# Design review: a minibinder against a putative quinol monooxygenase

A glycine, with no side chain to cover its backbone, sits midway along the main helix of this site on a putative bacterial quinol monooxygenase. Valines and leucines lie beside it, bordered by charged and polar residues.

Target sequence: MGASSPARTLPRRGRWGKSCSPPSKDEPAGCGLKLRACDQNPHARSLAAERRPACPFHREPRVTQSPSKITAILTARPGRSAELRVLLVGMASQCRAEPGNLRWDVWRDSSNEDRYVLDELYRDAAAVEAHRNSPHYQAYLAKIPELADRTAVVSEVEEVG

Starting binder, 63 residues: GKKEKYELAKMLIFFVAEIIKKKGASDEETVKYALETNEILAEFGLDSPEAIDLMFETFSSLL

Co-folded model of the target and the binder:
């Protein structure tokens, strides 16, 4: 058990590094002869504007999660509600086993027994991508058109209590 | 191995399917059987993706 998962080397990049004394570009390399007129390369002037290296006053960006939520509404086609429910039983266990899944719940509309709402929460957008690339998601997505109308929204936090 | 696990999953799925047919289970009962079957498959490590697909196809054919 010593393998504390190293929460990943968080301090990202932390490198700060900075004061890089660049090796200096004074000698543009040996290819200087091939470039003609680029002595006045107008694009070069924005080099310094590139990404700011970790500014000391810049708080580390939250490398913590920005959770992503998927809300899907499924309305079963006539006569197909039970098949949809059986599909969701198997889908739920596979989705909950994904490392980045934090919640995968099915709620039924209290006024329409053919409508279901999936309440899914993922640690971050990369986890949503992993979910969308999973074989079980692809299999589910292939079966849904015959079983239900589906609308899904991927959301990020705007304000939560 | 994996083959033996899949064969066990298949036996459970088909056994439950026979119960569903013999009882004339309602759709609601069939969904409950699917939930229980899935729980057993997961508890014993028999829930490969192929087994889950088989469960869906088998129980859907009874609905």
């Amino acid at each position: 058990m010593g393998a504390s998962s190293p929460a990943r080397t968080l301090p990202r990049r932390g490198r700060w590094g900075k004061s890089c004394s660049p090796p200096s570009k004074d000698e543009p390399a040996g290819c200087g002869l091939k470039l003609r007129a680029c002595d006045q390369n107008p694009h070069a002037r924005s080099l310094a504007a590139e990404r700011r290296p970790a500014c000391p006053f810049h708080r580390e960006p939250r490398v913590t999660q920005s959770p992503s939520k998927i809300t899907a509404i499924l309305t079963a086609r006539p006569g197909r509600s039970a098949e949809l429910r059986v599909l969701l039983v198997g889908m739920a266990s596979q989705c909950r086993a994904e490392p980045g899944n934090l919640r995968w719940d099915v709620w039924r509309d209290s006024s329409n027994e053919d409508r279901y709402v999936l309440d899914e929460l993922y640690r971050d957008a990369a986890a949503v991508e992993a979910h969308r690339n999973s074989p079980h998601y692809q299999a589910y997505l292939a079966k849904i058109p015959e079983l239900a109308d589906r609308t899904a929204v991927v959301s990020e936090v705007e304000e939560v209590g | 191995g994996k083959k033996e696990k899949y064969e066990l999953a298949k036996m459970l799925i088909f056994f439950v399917a026979e119960i569903i047919k013999k009882k004339g289970a309602s759709d609601e009962e069939t969904v409950k059987y699917a939930l229980e079957t899935n729980e057993i498959l997961a508890e014993f490590g028999l829930d490969s993706p192929e087994a889950i697909d088989l469960m869906f196809e088998t129980f859907s054919s009874l609905l």

The binder begins with its second and third helices against the site. On helix 2, Val31, Ala34 and Leu35 cover the target's Ala82, Val86 and Val89, while Glu28 pairs with target Arg85. On helix 3, Ile52 lies over target Gly90, Asp53 pairs with target Lys143, and Phe56 sits among the target's Val86, Leu87, Lys143 and Leu147.

All structures and effects on binding here are computed, not measured, and reflect how a prediction rates the interface. Each mutant is made from, and compared with, the best design so far, called the baseline.

Mutant 1. E28W/A34I/F56E/S60K scores far below the starting design. No reliable pose emerges, so only the old contacts offer clues. The substitutions remove the acid paired with target Arg85 and put a charge where Phe56 meets a largely hydrophobic patch. Either could be costly, but their effects cannot be separated.

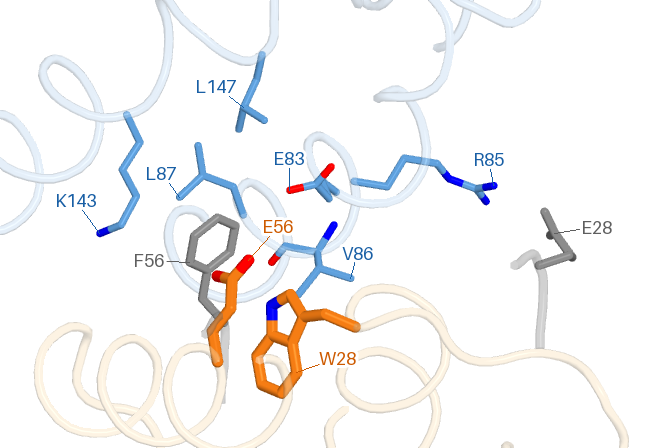
F56E and E28W overlaid on the baseline pose near target Arg85, Val86 and Leu87, with old side chains gray, new ones orange and target residues blue. Here and below, any dashes link polar atoms that lie close in one sampled model; the discussion ignores those that don't recur across predictions.

Mutant 2. With D27K/A51I/F56D/S60K, predicted binding is sharply reduced. The binder adopts a different pose, in which none of the new side chains keeps hold of the target. Aspartate is probably too short and polar to replace the Phe56 ring, though positions 27 and 60 also lose their contacts with target Ala82 and Glu83.

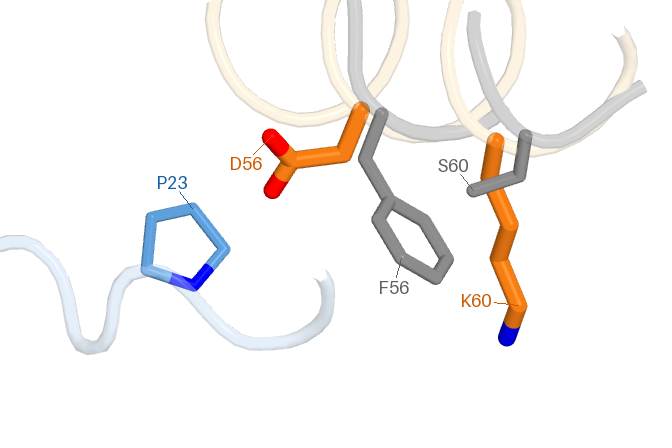
F56D and S60K with target Pro23, the old binder overlaid on the new pose.

Mutant 3. D27F/F56Y scores far below the baseline. The binder can no longer be placed with confidence. Tyrosine keeps the ring but adds a hydroxyl, which may lack room or a partner beside target Leu87 and Leu147. The bulky replacement for Asp27, next to target Ala82, could also contribute.

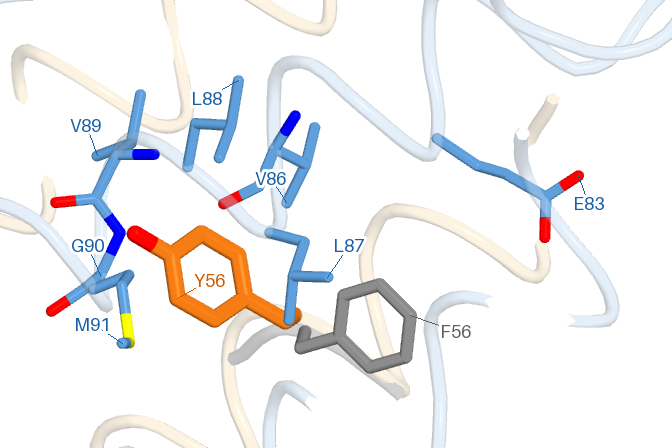
F56Y overlaid on the baseline pose near target Val86, Leu87 and Gly90.

Mutant 4. A34W/F56I greatly reduces predicted binding. The pose is uncertain. Isoleucine preserves hydrophobicity at binder position 56 but lacks the ring's flat face and reach, while tryptophan may crowd the spot where the small Ala34 meets target Val86.

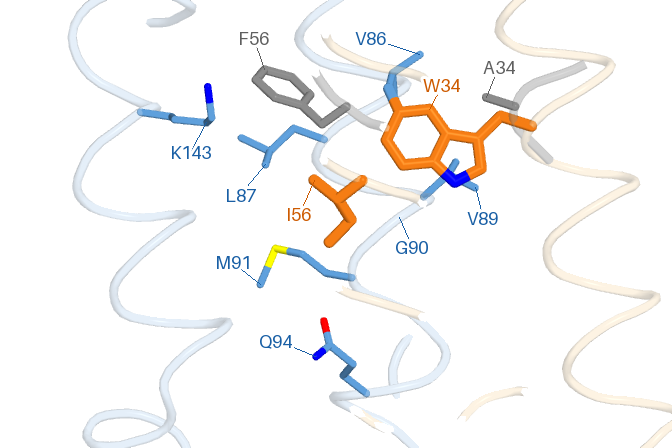
F56I and A34W near target Val86, Leu87, Val89 and Lys143.

Mutant 5. G1N/F44Y scores above the baseline. Neither the binder's first residue nor position 44 on helix 2 consistently touches the target, before or after, so their contacts do not explain the gain. Both substitutions carry forward into the new baseline.

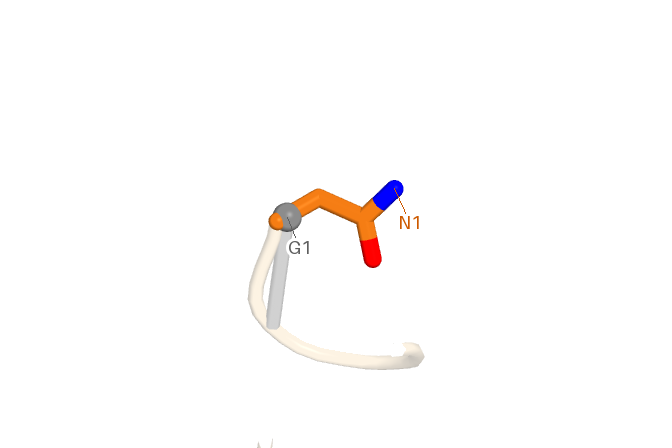
G1N, with the old binder overlaid on the new pose and no target residue near enough to draw.

Mutant 6. For T30I/V31I, predicted binding is reduced. Binder position 30 stays off the interface, and Ile31 rests against target Ala82 and Arg85 as valine does. Farther away, binder Ser60 loses contact with target Glu83, suggesting that added bulk on helix 2 alters how helix 3 sits.

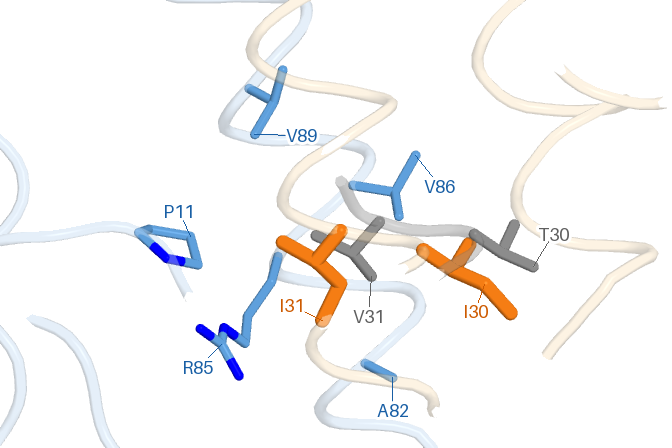
V31I and T30I near target Ala82, Arg85, Val86 and Val89.

Mutant 7. V31I/D53N scores below the baseline. Ile31 keeps the same target neighbours, while the salt bridge from binder Asp53 to target Lys143 becomes a hydrogen bond from neutral asparagine. Losing the charge pairing may matter, but V31I is shared with mutant 6 and could account for both declines.

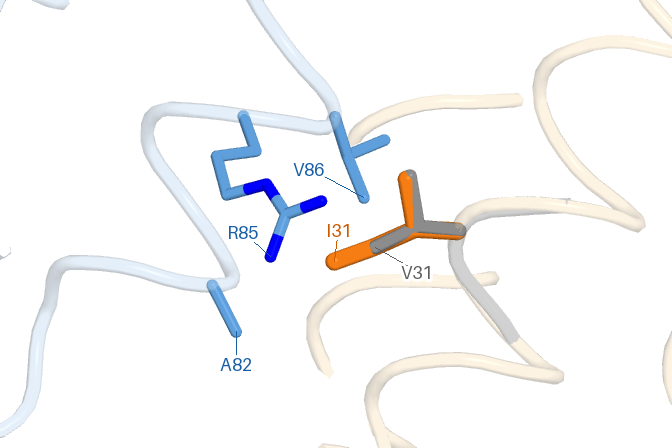
V31I near target Ala82, Arg85 and Val86, with the old binder overlaid on the new pose.

Mutant 8. K32Y/F56W leaves predicted binding greatly reduced. There is no dependable pose to inspect. Binder Lys32 has no lasting target contact in the baseline, so suspicion falls on position 56, where tryptophan may be too large for the space phenylalanine fills.

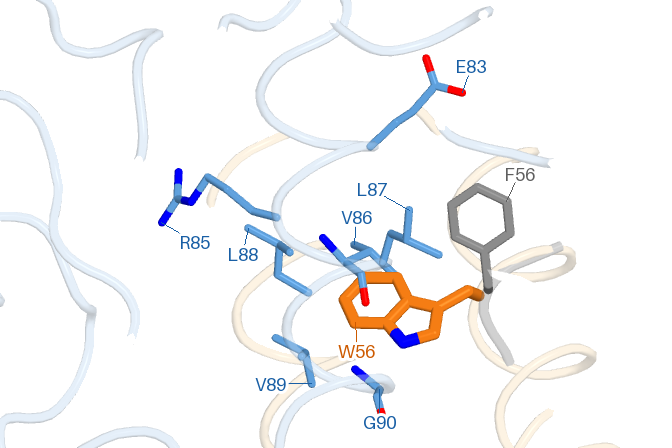
F56W overlaid on the baseline pose near target Glu83, Val86 and Leu87.

Mutant 9. With K3E/I20A/L35I/I52M, predicted binding is improved. Binder Ile35 retains leucine's contact with target Val89, and positions 3 and 20 remain off the interface. Ile52 touches target Gly90 and Gln94 in the baseline, whereas Met52 keeps only Gln94, and binder Phe59 now reaches target Val86. Flexible, unbranched methionine may let helix 3 settle differently, although no substitution is tested alone. All four carry forward into the new baseline.

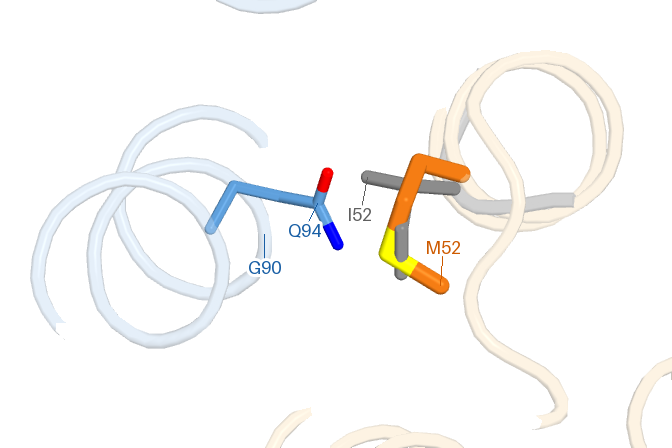
I52M beside target Gly90 and Gln94.

Mutant 10. K2E/N38E/M52I/F56L scores far below the new baseline. Its placement is unresolved. In the baseline, binder Asn38 lies against target Val89 and hydrogen bonds to that residue's backbone and to target Ser93. Glutamate cannot donate hydrogen bonds as the amide does, though losing the Phe56 ring or reverting Met52 may matter as much.

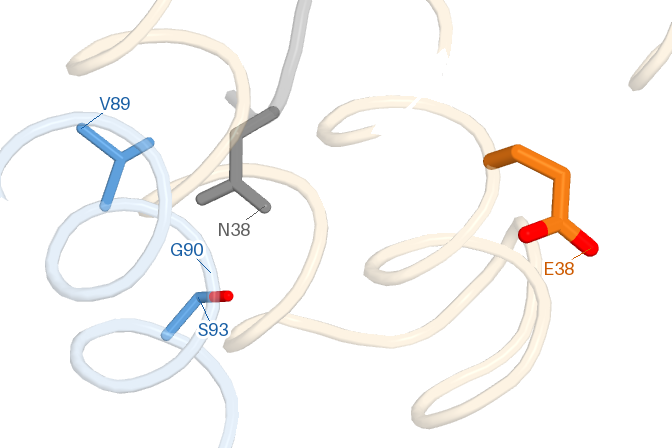
N38E overlaid on the baseline pose near target Val89, Gly90 and Ser93.

Mutant 11. Predicted binding for A17E/V31I/F56L/S61D is sharply reduced. No trustworthy pose results. Binder Ala17 and Ser61 have no regular target partners, which points toward V31I and F56L. The earlier V31I mutants decline less, so leucine's poorer coverage of the hydrophobic patch is a plausible cause, though the new acids could also disturb the binder.

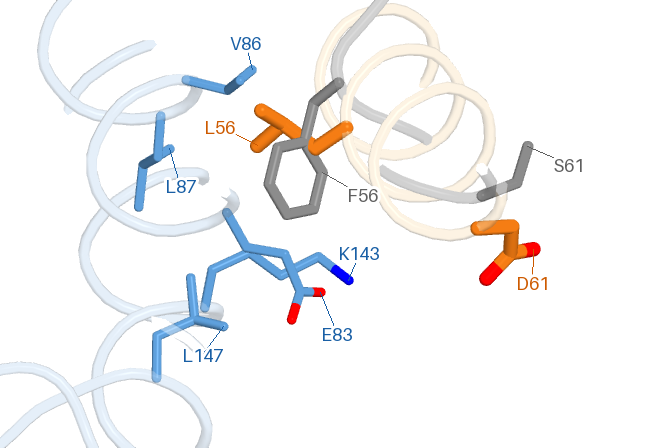
F56L and S61D with target Val86, Leu87, Lys143 and Leu147.

Mutant 12. F59R/L63A scores far below the baseline. The prediction settles on no clear arrangement. Arginine puts a charge where binder Phe59 covers target Val86, and alanine removes most of the Leu63 side chain that lies on target Ala82 and Glu83. Both probably weaken packing at the binder's C-terminal end.

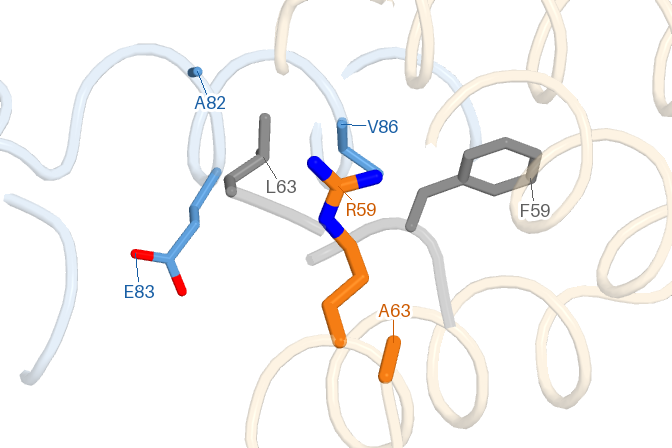
L63A and F59R overlaid on the baseline pose near target Ala82, Glu83 and Val86.

Mutant 13. M52L/D53E greatly reduces predicted binding. Locally, little seems amiss: binder Leu52 touches target Gly90 and Gln94, and Glu53 keeps the salt bridge to target Lys143. Elsewhere, binder Asp47 loses a hydrogen bond to target Gln94, and Phe59 leaves target Val86. Even conservative substitutions here appear able to shift neighbouring parts of the interface.

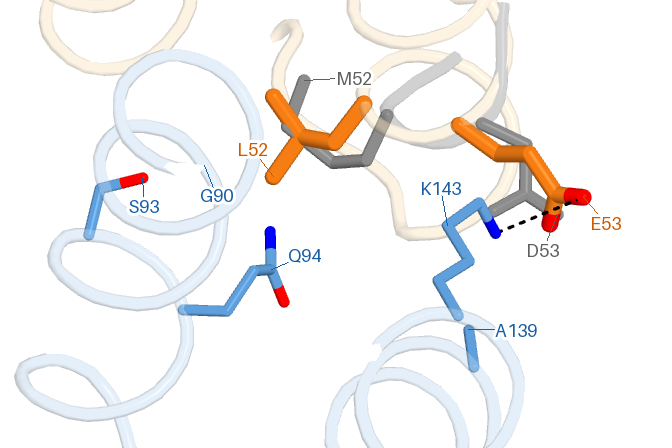
M52L and D53E near target Gly90, Gln94 and Lys143.

Mutant 14. With D47N/F59L, the design scores far below the baseline. Its pose is too uncertain to interpret. In the baseline, Asp47 in the binder's loop hydrogen bonds to target Gln94, with both backbone and side chain involved. Asparagine changes the charge and bonding pattern there, while leucine at position 59 may fall short of target Val86.

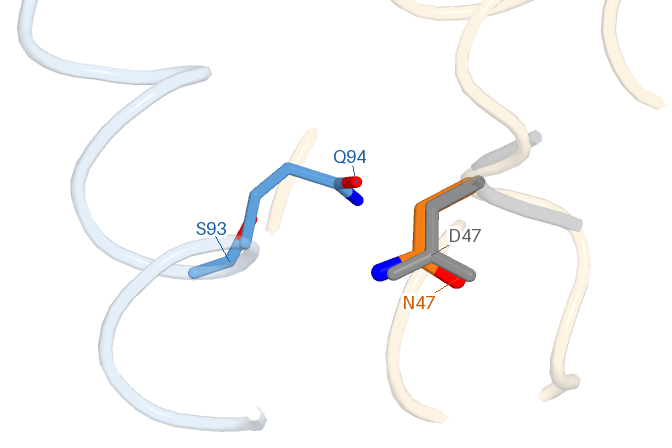
D47N overlaid on the baseline pose beside target Ser93 and Gln94.

Mutant 15. For D47H/M52L, predicted binding is sharply reduced. Binder His47 rests against target Ser93 and makes none of aspartate's hydrogen bonds to Gln94, while Leu52 again touches target Gly90 and Gln94. Loss of the loop's anchor is a reasonable explanation, but M52L is shared with mutant 13 and may carry its own cost.

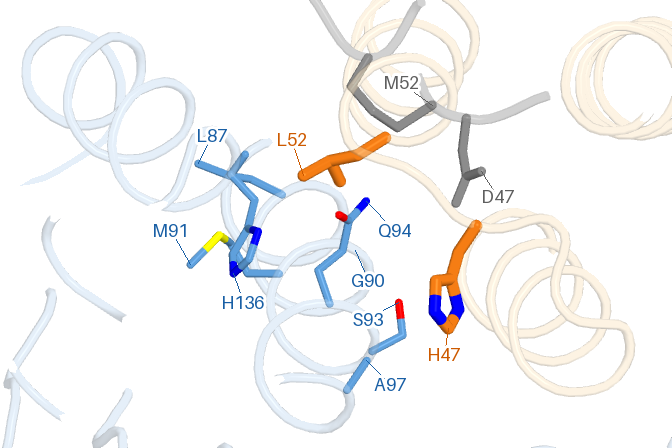
M52L and D47H near target Gly90, Ser93 and Gln94.

Mutant 16. A34L/I35F/E57Y/S60Q scores far below the baseline. The binder has no well-defined placement. Every substitution adds bulk: Ala34, Ile35 and Ser60 already meet the target's Val86, Val89 and Glu83, respectively, while Glu57 only grazes target Lys143. Crowding along the target helix is a likely cause.

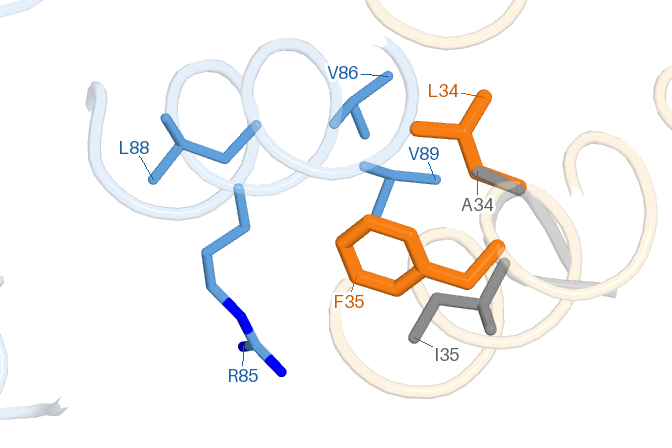
I35F and A34L overlaid on the baseline pose near target Arg85, Val86 and Val89.

The best design overall is mutant 9, which carries G1N/K3E/I20A/L35I/F44Y/I52M relative to the start. It scores far above the starting design, and its interface is predicted with confidence.

Final binder: NKEEKYELAKMLIFFVAEIAKKKGASDEETVKYAIETNEILAEYGLDSPEAMDLMFETFSSLL

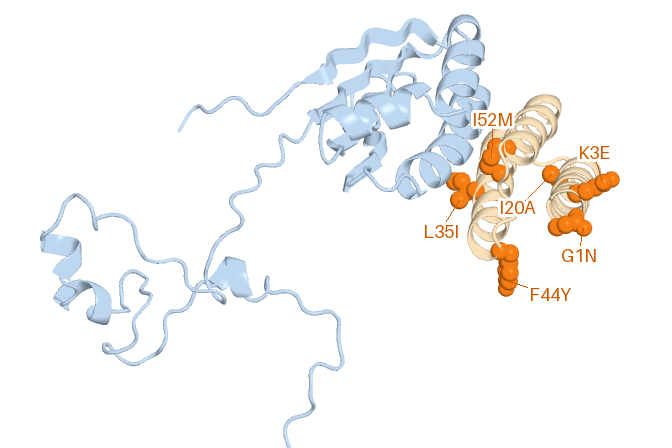
The final complex, with the target pale blue, the binder pale orange and side chains that differ from the start as orange spheres.

The predictions favor a binder that covers the target's Val86, Leu87 and Leu147 with phenylalanine at position 56, supported by Phe59 on target Val86 and Leu63 on target Ala82 and Glu83. Every mutant replacing Phe56, whether with an acidic, aliphatic or larger aromatic residue, scores far below its baseline, although each carries other substitutions too. Along binder helix 2, they favor compact hydrophobic side chains: Val31, Ala34 and Ile35. At position 52, the best design has methionine against target Gln94, and direct contact with Gly90 appears dispensable.

Around this core, the predictions favor matched polar partners: binder Asn38 for the target's Val89 backbone and Ser93, Asp47 for target Gln94, and Glu28 and Asp53 for target Arg85 and Lys143. Because the substitutions come in groups, these preferences remain inferences. Taken together, the predictions argue against putting charge on the hydrophobic patch, enlarging side chains that already meet the target helix, and disturbing the loop's hydrogen bonds to target Gln94.